Q: The target is a thioredoxin-like [2Fe-2S] ferredoxin from Bacillota.

Target sequence: MLTITVCVGSSCHLNGSYRVIEEFQRLIKEEGLENRVNLKAGFCLGNCTRAVTVKIGDEIVGPVSVESVSDLIASIKNGEFMEGKTR

Starting binder: GPGLEVDPEAFEEFTKIVLEVGEEEGLDEVKDFVKELRRSRRAQAKLGRIYKEQDPDRIRKHMRDLAREARKLGFNPYEELAFMIRIIILAQ

This is the structural model for those sequences.
């Protein structure tokens, strides 16, 4: 189970984190990933600078826009993210 | 759903932060919003979980910063804070 945490902190909120969350939810459902990913909201460690920050497994990714979510979903499906340092 | 775990103490600690920020920033609307949150099992589960997973000082800082930045940019600080909290509840 891979954890995706979208930052909803101050700057990320104002840069539209809710739209990023909605797009993740939509694609997780459409791609049948409900049993492979756990989508959460969280507060990033102070780097919500220009766009939305997302943590996928152990990796922090940003800036994330609605348009880039599909590429991240494809990378997740291809096993390109790790959680728990088991690589 | 039957899998929602509610930690009432963690949820109430989260609502204390919302009320504290609301008082500091002059957002009386948070009082009725917290009453609304208390009526929702999903809100209780999700907000209790984020409280347990995150540093309370970080939660407070982000909420305070959101209210202040929203005001600076001409947005309604209460509406943005409430929206952020609703998005937390809707995530997963």
């Amino acid at each position: 189970m891979l954890t995706i945490t979208v930052c909803v902190g101050s700057s990320c909120h104002l840069n539209g984190s809710y739209r990023v969350i909605e797009e993740f939810q939509r694609l997780i459902k459409e791609e049948g990933l409900e049993n492979r990913v756990n989508l959460k909201a969280g507060f990033c460690l102070g780097n919500c600078t220009r766009a939305v920050t997302v943590k996928i497994g152990d990796e922090i990714v940003g800036p994330v826009s609605v348009e880039s979510v599909s590429d991240l979903i494809a990378s997740i499906k291809n096993g390109e993210f790790m959680e728990g340092k088991t690589r | 759903g039957p899998g929602l775990e509610v930690d009432p103490e963690a949820f109430e600690e989260f609502t204390k932060i919302v009320l504290e920020v609301g008082e500091e920033e002059g957002l009386d609307e948070v009082k009725d919003f917290v009453k609304e949150l208390r009526r929702s099992r999903r809100a209780q589960a999700k907000l209790g979980r984020i409280y347990k997973e995150q540093d309370p000082d970080r939660i407070r800082k982000h909420m305070r910063d959101l209210a202040r930045e929203a005001r600076k940019l001409g947005f309604n600080p209460y509406e943005e804070l409430a929206f952020m909290i609703r998005i937390i509840i809707l995530a997963q």

A: All structures and outcomes here are computed predictions, untested by experiment.

Q: What do E69M and E80A do to the binder?

A: Their predicted effect is negative, so the starting design remains the running best. There, binder Glu69 rests against target Leu14, and binder Glu80 hydrogen-bonds to target His13. Alanine cannot make that side-chain bond, which may matter, but the variant cannot be placed reliably, so its contacts are unknown.

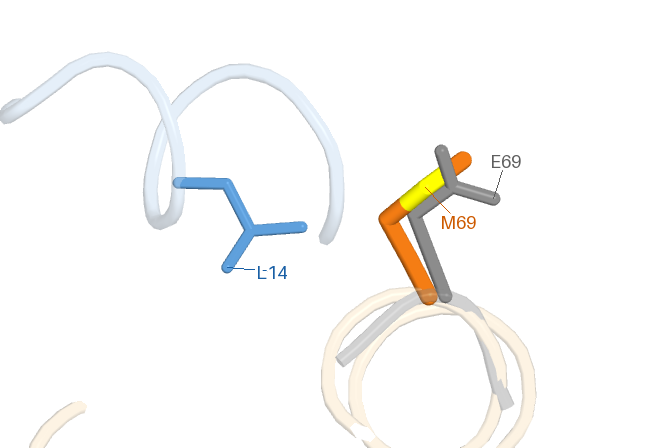
E69M near target Leu14, overlaid on the earlier pose, with the old side chain gray, the new one orange and the target blue. Throughout, dashed lines are the polar contacts of just the one model drawn; some don't hold up in repeat predictions, and the text doesn't count them.

Q: What about Q54F with H62E?

A: This is a better predicted binder and becomes the running best. In a binder loop, Phe54 gives up glutamine's hydrogen bond to the target Phe43 backbone and lies against target Gly42 and Phe43. In binder helix 4, Glu62 loses histidine's bond to the target Cys44 backbone but bonds to both the backbone and side chain of target Ser10. A carboxylate plausibly suits those donors, though neither mutation is tested alone.

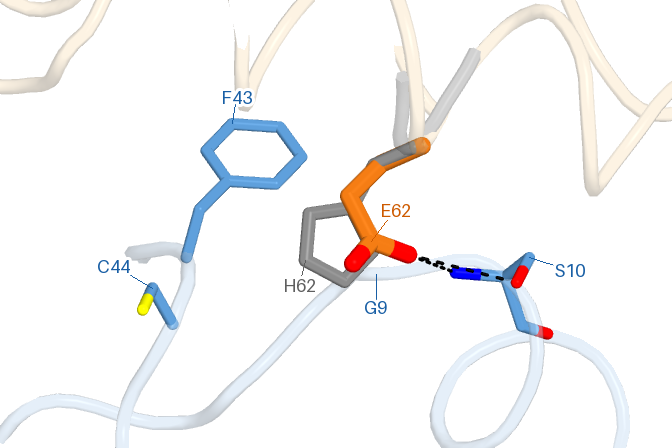
H62E beside target Gly9, Ser10, Phe43 and Cys44.

Q: And I50F?

A: The model makes it more likely to bind, and it is carried forward. Ile50, in binder helix 3, only grazes target Ala41 and Phe43, whereas Phe50 packs against Phe43. The larger ring probably spans the gap better. Binder Ala91 also gains a backbone hydrogen bond with target Ala41.

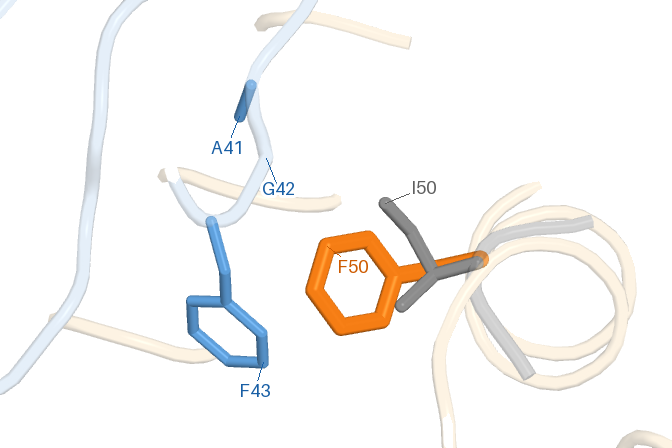
I50F beside target Ala41, Gly42 and Phe43.

Q: How do F54Q and I87S fare?

A: The predicted effect is positive, and both enter the running best. The restored binder Gln54 touches target Phe43 but not Gly42. In binder helix 5, Ser87 meets target Tyr18 as isoleucine does. Binder Phe50 now also reaches target Val8 and Ala41, so the smaller side chains may let the binder settle differently. Their contributions cannot be separated.

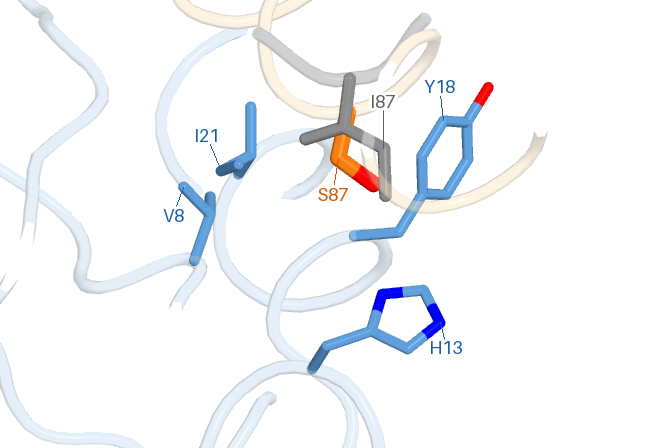
I87S with target Val8, His13, Tyr18 and Ile21.

Q: What happens with L66N and L90Q?

A: The variant is a far poorer predicted binder and is set aside. Binder Leu66 nestles against target Ser10, His13 and Leu14, while asparagine reaches only Ser10. Binder Gln90 adds a hydrogen bond to target Gln25 but loses leucine's contacts with target Ile21 and Glu22. Lost nonpolar packing probably outweighs the new bond.

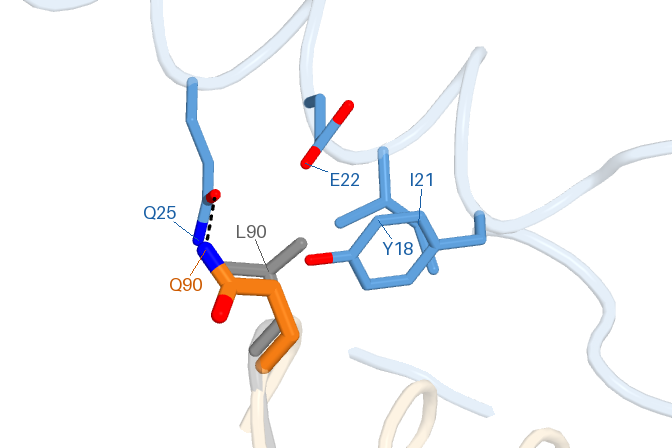
L90Q beside target Tyr18, Ile21, Glu22 and Gln25.

Q: And F83T with A91L?

A: The predicted effect is strongly negative. Binder Thr83 retains contact with target His13 and Tyr18, and binder Leu91 adds target Leu39 to alanine's partners, Ile21, Lys40 and Ala41. However, binder Ile88 loses target Ala41, and binder Leu90 loses target Ile21 and Glu22. Leucine's bulk may prop helix 5 away.

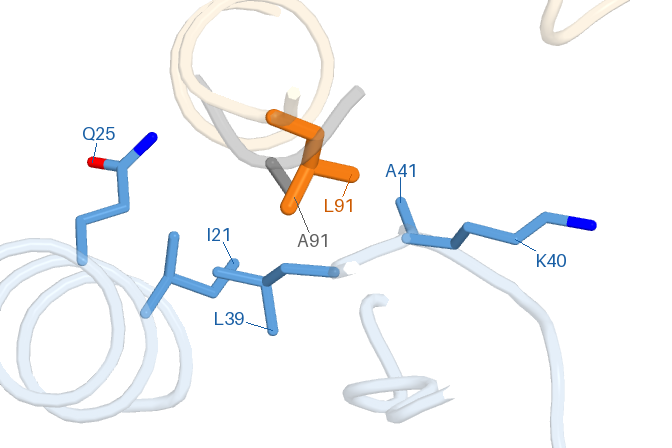
A91L among target Ile21, Gln25, Leu39, Lys40 and Ala41.

Q: What if A91L comes with P2H?

A: Binding is again much less likely, by the model. Binder Pro2 only brushes target Asn38, and histidine finds no lasting contact. Binder Leu91 again reaches target Leu39, while the binder's Phe50, Ser87 and Ile88 lose target Val8, Tyr18 and Ala41, respectively. The repetition suggests crowding at position 91, without isolating it.

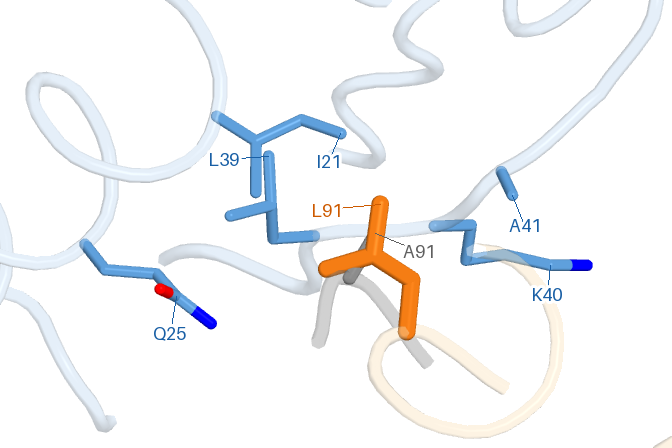
A91L with target Ile21, Leu39, Lys40 and Ala41.

Q: What does Q92N do?

A: It gives a poorer predicted binder, so glutamine stays. At the binder's tip, Gln92 hydrogen-bonds to the target Ala41 backbone. Asparagine has the same amide on a shorter arm and apparently cannot reach, merely skimming target Leu39. Binder Ile88 also loses target Ala41.

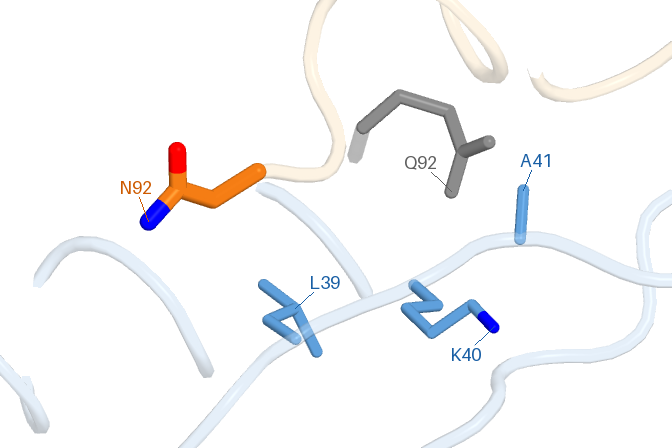
Q92N near target Leu39, Lys40 and Ala41.

Q: And F75R?

A: The predicted effect is about neutral, and the running best keeps Phe75. Either side chain in this binder loop leans on target Leu14, perhaps because arginine's hydrocarbon stem can stand in for the ring.

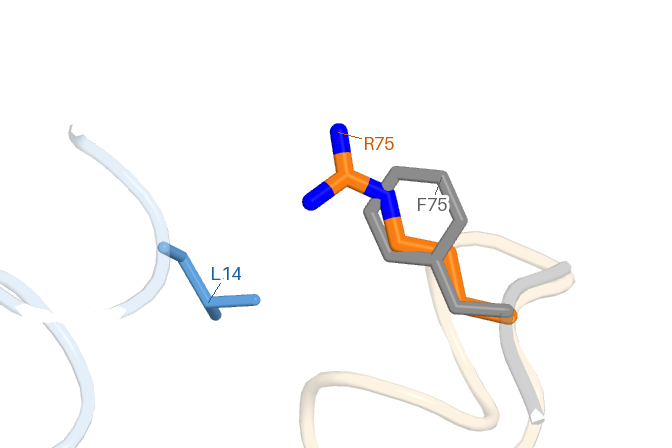
F75R beside target Leu14.

Q: How about F50Y and F83Y?

A: The model rates this variant less likely to bind. Binder Tyr50 retains target Ala41 and Phe43 but loses Val8, while binder Tyr83 still meets target His13 and Tyr18. Binder Ile88 slips off target Ala41. A hydroxyl may fit poorly in the nonpolar patch around position 50, though either mutation could be responsible.

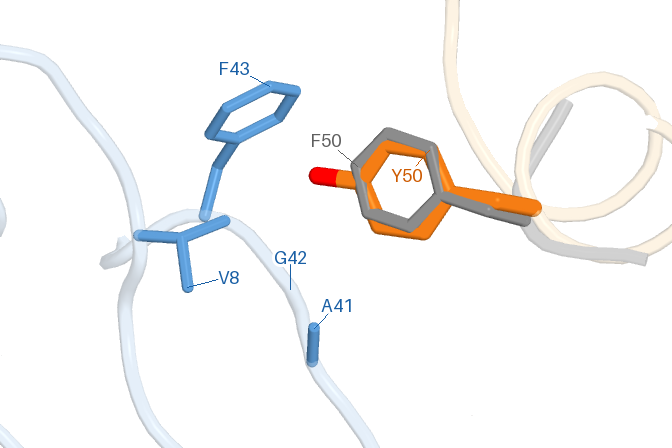
F50Y with target Val8, Ala41, Gly42 and Phe43.

Q: What comes of E62M with S87L?

A: The predicted effect is strongly negative. No dependable bound arrangement emerges, so any explanation rests on the old contacts. Methionine cannot reproduce binder Glu62's hydrogen bonds to target Ser10, and leucine adds bulk where binder Ser87 meets target Tyr18.

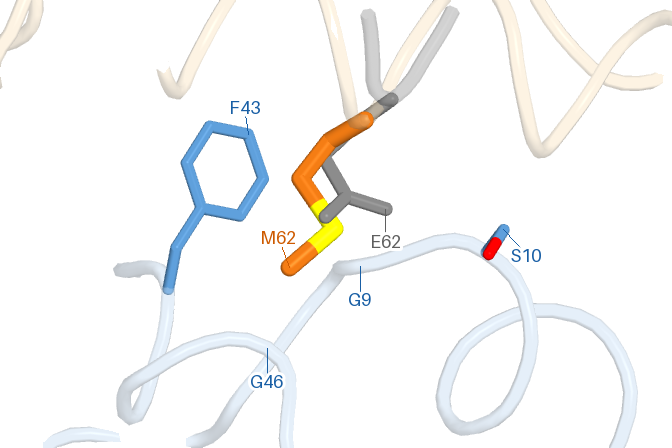
E62M with target Gly9, Ser10, Phe43 and Gly46.

Q: And I59Y with E62S?

A: That is a much poorer predicted binder. Binder Tyr59 touches target Phe43 as isoleucine does, but neighbouring binder Arg58 loses that ring. Binder Ser62 keeps the bond to target Ser10's backbone while losing its side chain and target Gly9. Serine may be too short, tyrosine too bulky, or both.

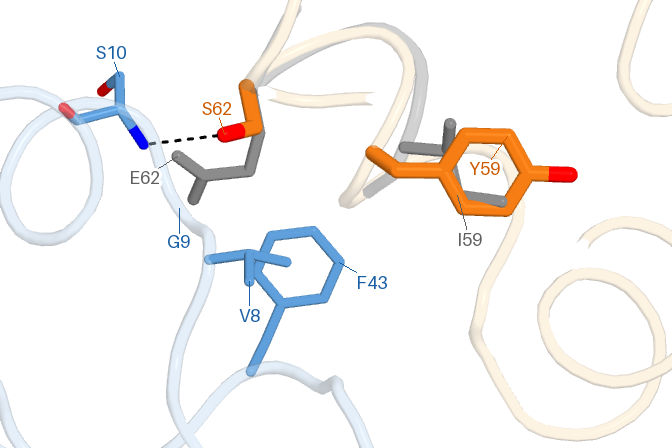
E62S and I59Y near target Val8, Gly9, Ser10 and Phe43.

Q: What about E80L with F83Y?

A: By the model, it is far less likely to bind. Binder Leu80 keeps its backbone hydrogen bond to target His13 but lacks glutamate's side-chain bond. Binder Tyr83 holds the same partners as phenylalanine, while the binder's Arg58, Phe75 and Ile88 lose target Cys44, Leu14 and Ala41, respectively. Together with E80A, this hints that the carboxylate matters, although both come paired with other mutations.

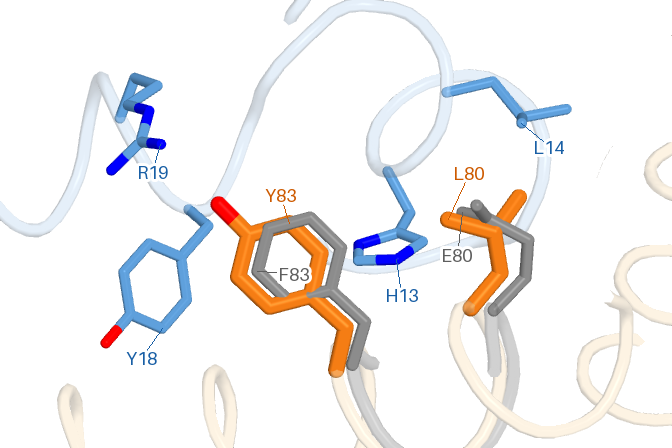
F83Y and E80L near target His13, Leu14, Tyr18 and Arg19.

Q: How do F83S and S87T compare?

A: Predicted binding is essentially unchanged, and the running best stands. Binder Thr87 still touches target Tyr18, but binder Ser83 loses that ring and scarcely reaches target His13. Binder Ile88 and Leu90 also lose some packing. The contacts do not explain this tolerance, which suggests that a ring at position 83 is not essential.

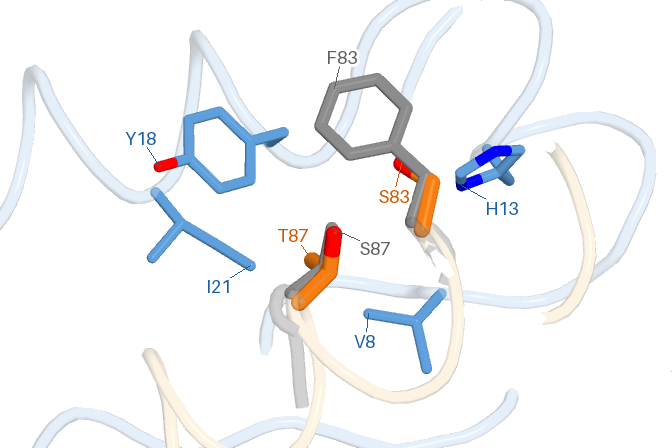
S87T and F83S with target Val8, His13, Tyr18 and Ile21.

Q: And F50N with F83N?

A: The predicted effect is negative. Binder Asn50 trades packing against target Val8, Ala41 and Phe43 for a hydrogen bond to the Ala41 backbone, and binder Asn83 only skims target His13 and Tyr18. The binder's Gln54, Met84 and Ile88 gain contacts with target Phe43, apparently without compensating. Since serine is tolerated at 83, losing Phe50 is the likelier cause.

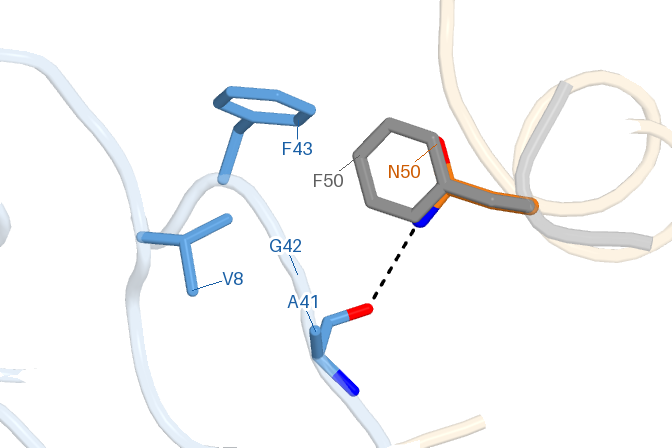
F50N beside target Val8, Ala41, Gly42 and Phe43.

Q: What do Q54M and L66H do?

A: They make a far poorer predicted binder. Binder Met54 still touches target Phe43, and binder His66 keeps leucine's partners while adding a hydrogen bond to target Ser10. However, binder Glu62 loses target Gly9 and its bond to the Ser10 side chain, and binder Phe50 loses target Val8. Histidine may compete with glutamate for the same hydroxyl.

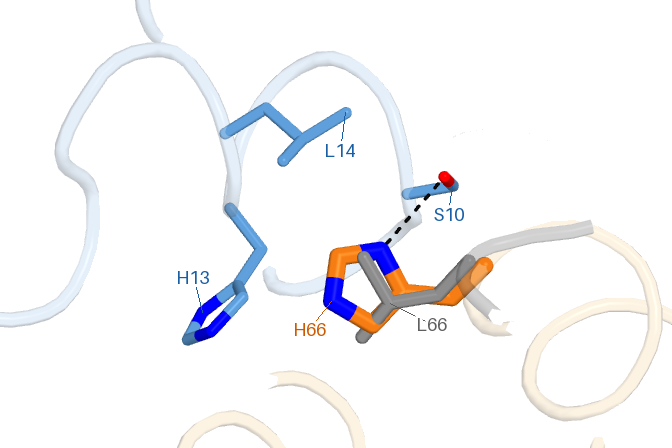
L66H beside target Ser10, His13 and Leu14.

Q: Which design is best overall?

A: The one carrying I50F, H62E and I87S, with Gln54 restored. It is a far better predicted binder than the start, and its interface is modelled with confidence.

Its sequence: GPGLEVDPEAFEEFTKIVLEVGEEEGLDEVKDFVKELRRSRRAQAKLGRFYKEQDPDRIRKEMRDLAREARKLGFNPYEELAFMIRSIILAQ

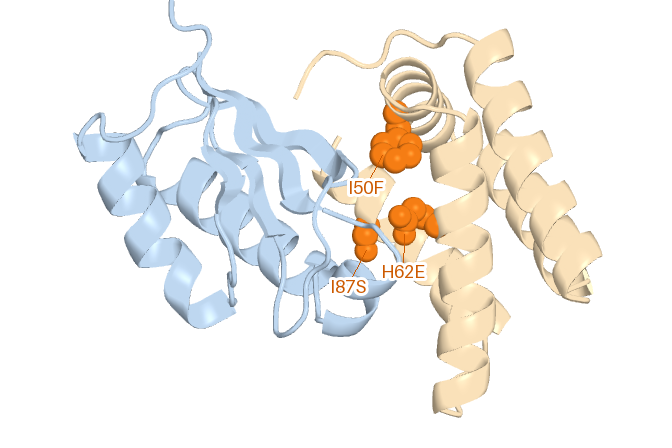
The whole complex, with the target pale blue, the binder pale orange and the side chains from I50F, H62E and I87S as orange spheres.

Q: What does this target want from a binder?

A: The predictions favor phenylalanine at binder position 50, against target Val8, Ala41 and Phe43, and glutamine at 92, long enough to reach the target Ala41 backbone. Single mutations support both.

Paired mutations point, less firmly, to glutamates at binder positions 62 and 80 for hydrogen bonds to target Ser10 and His13. They also favor leucines at 66 and 90, against target Leu14 and Ile21 respectively, and small residues at 87 and 91. Binder position 75 accepts arginine, and 83 accepts serine alongside Thr87.

The predictions argue against adding bulk at 91, removing either carboxylate, or trading nonpolar packing at 50, 66 or 90 for a new hydrogen bond.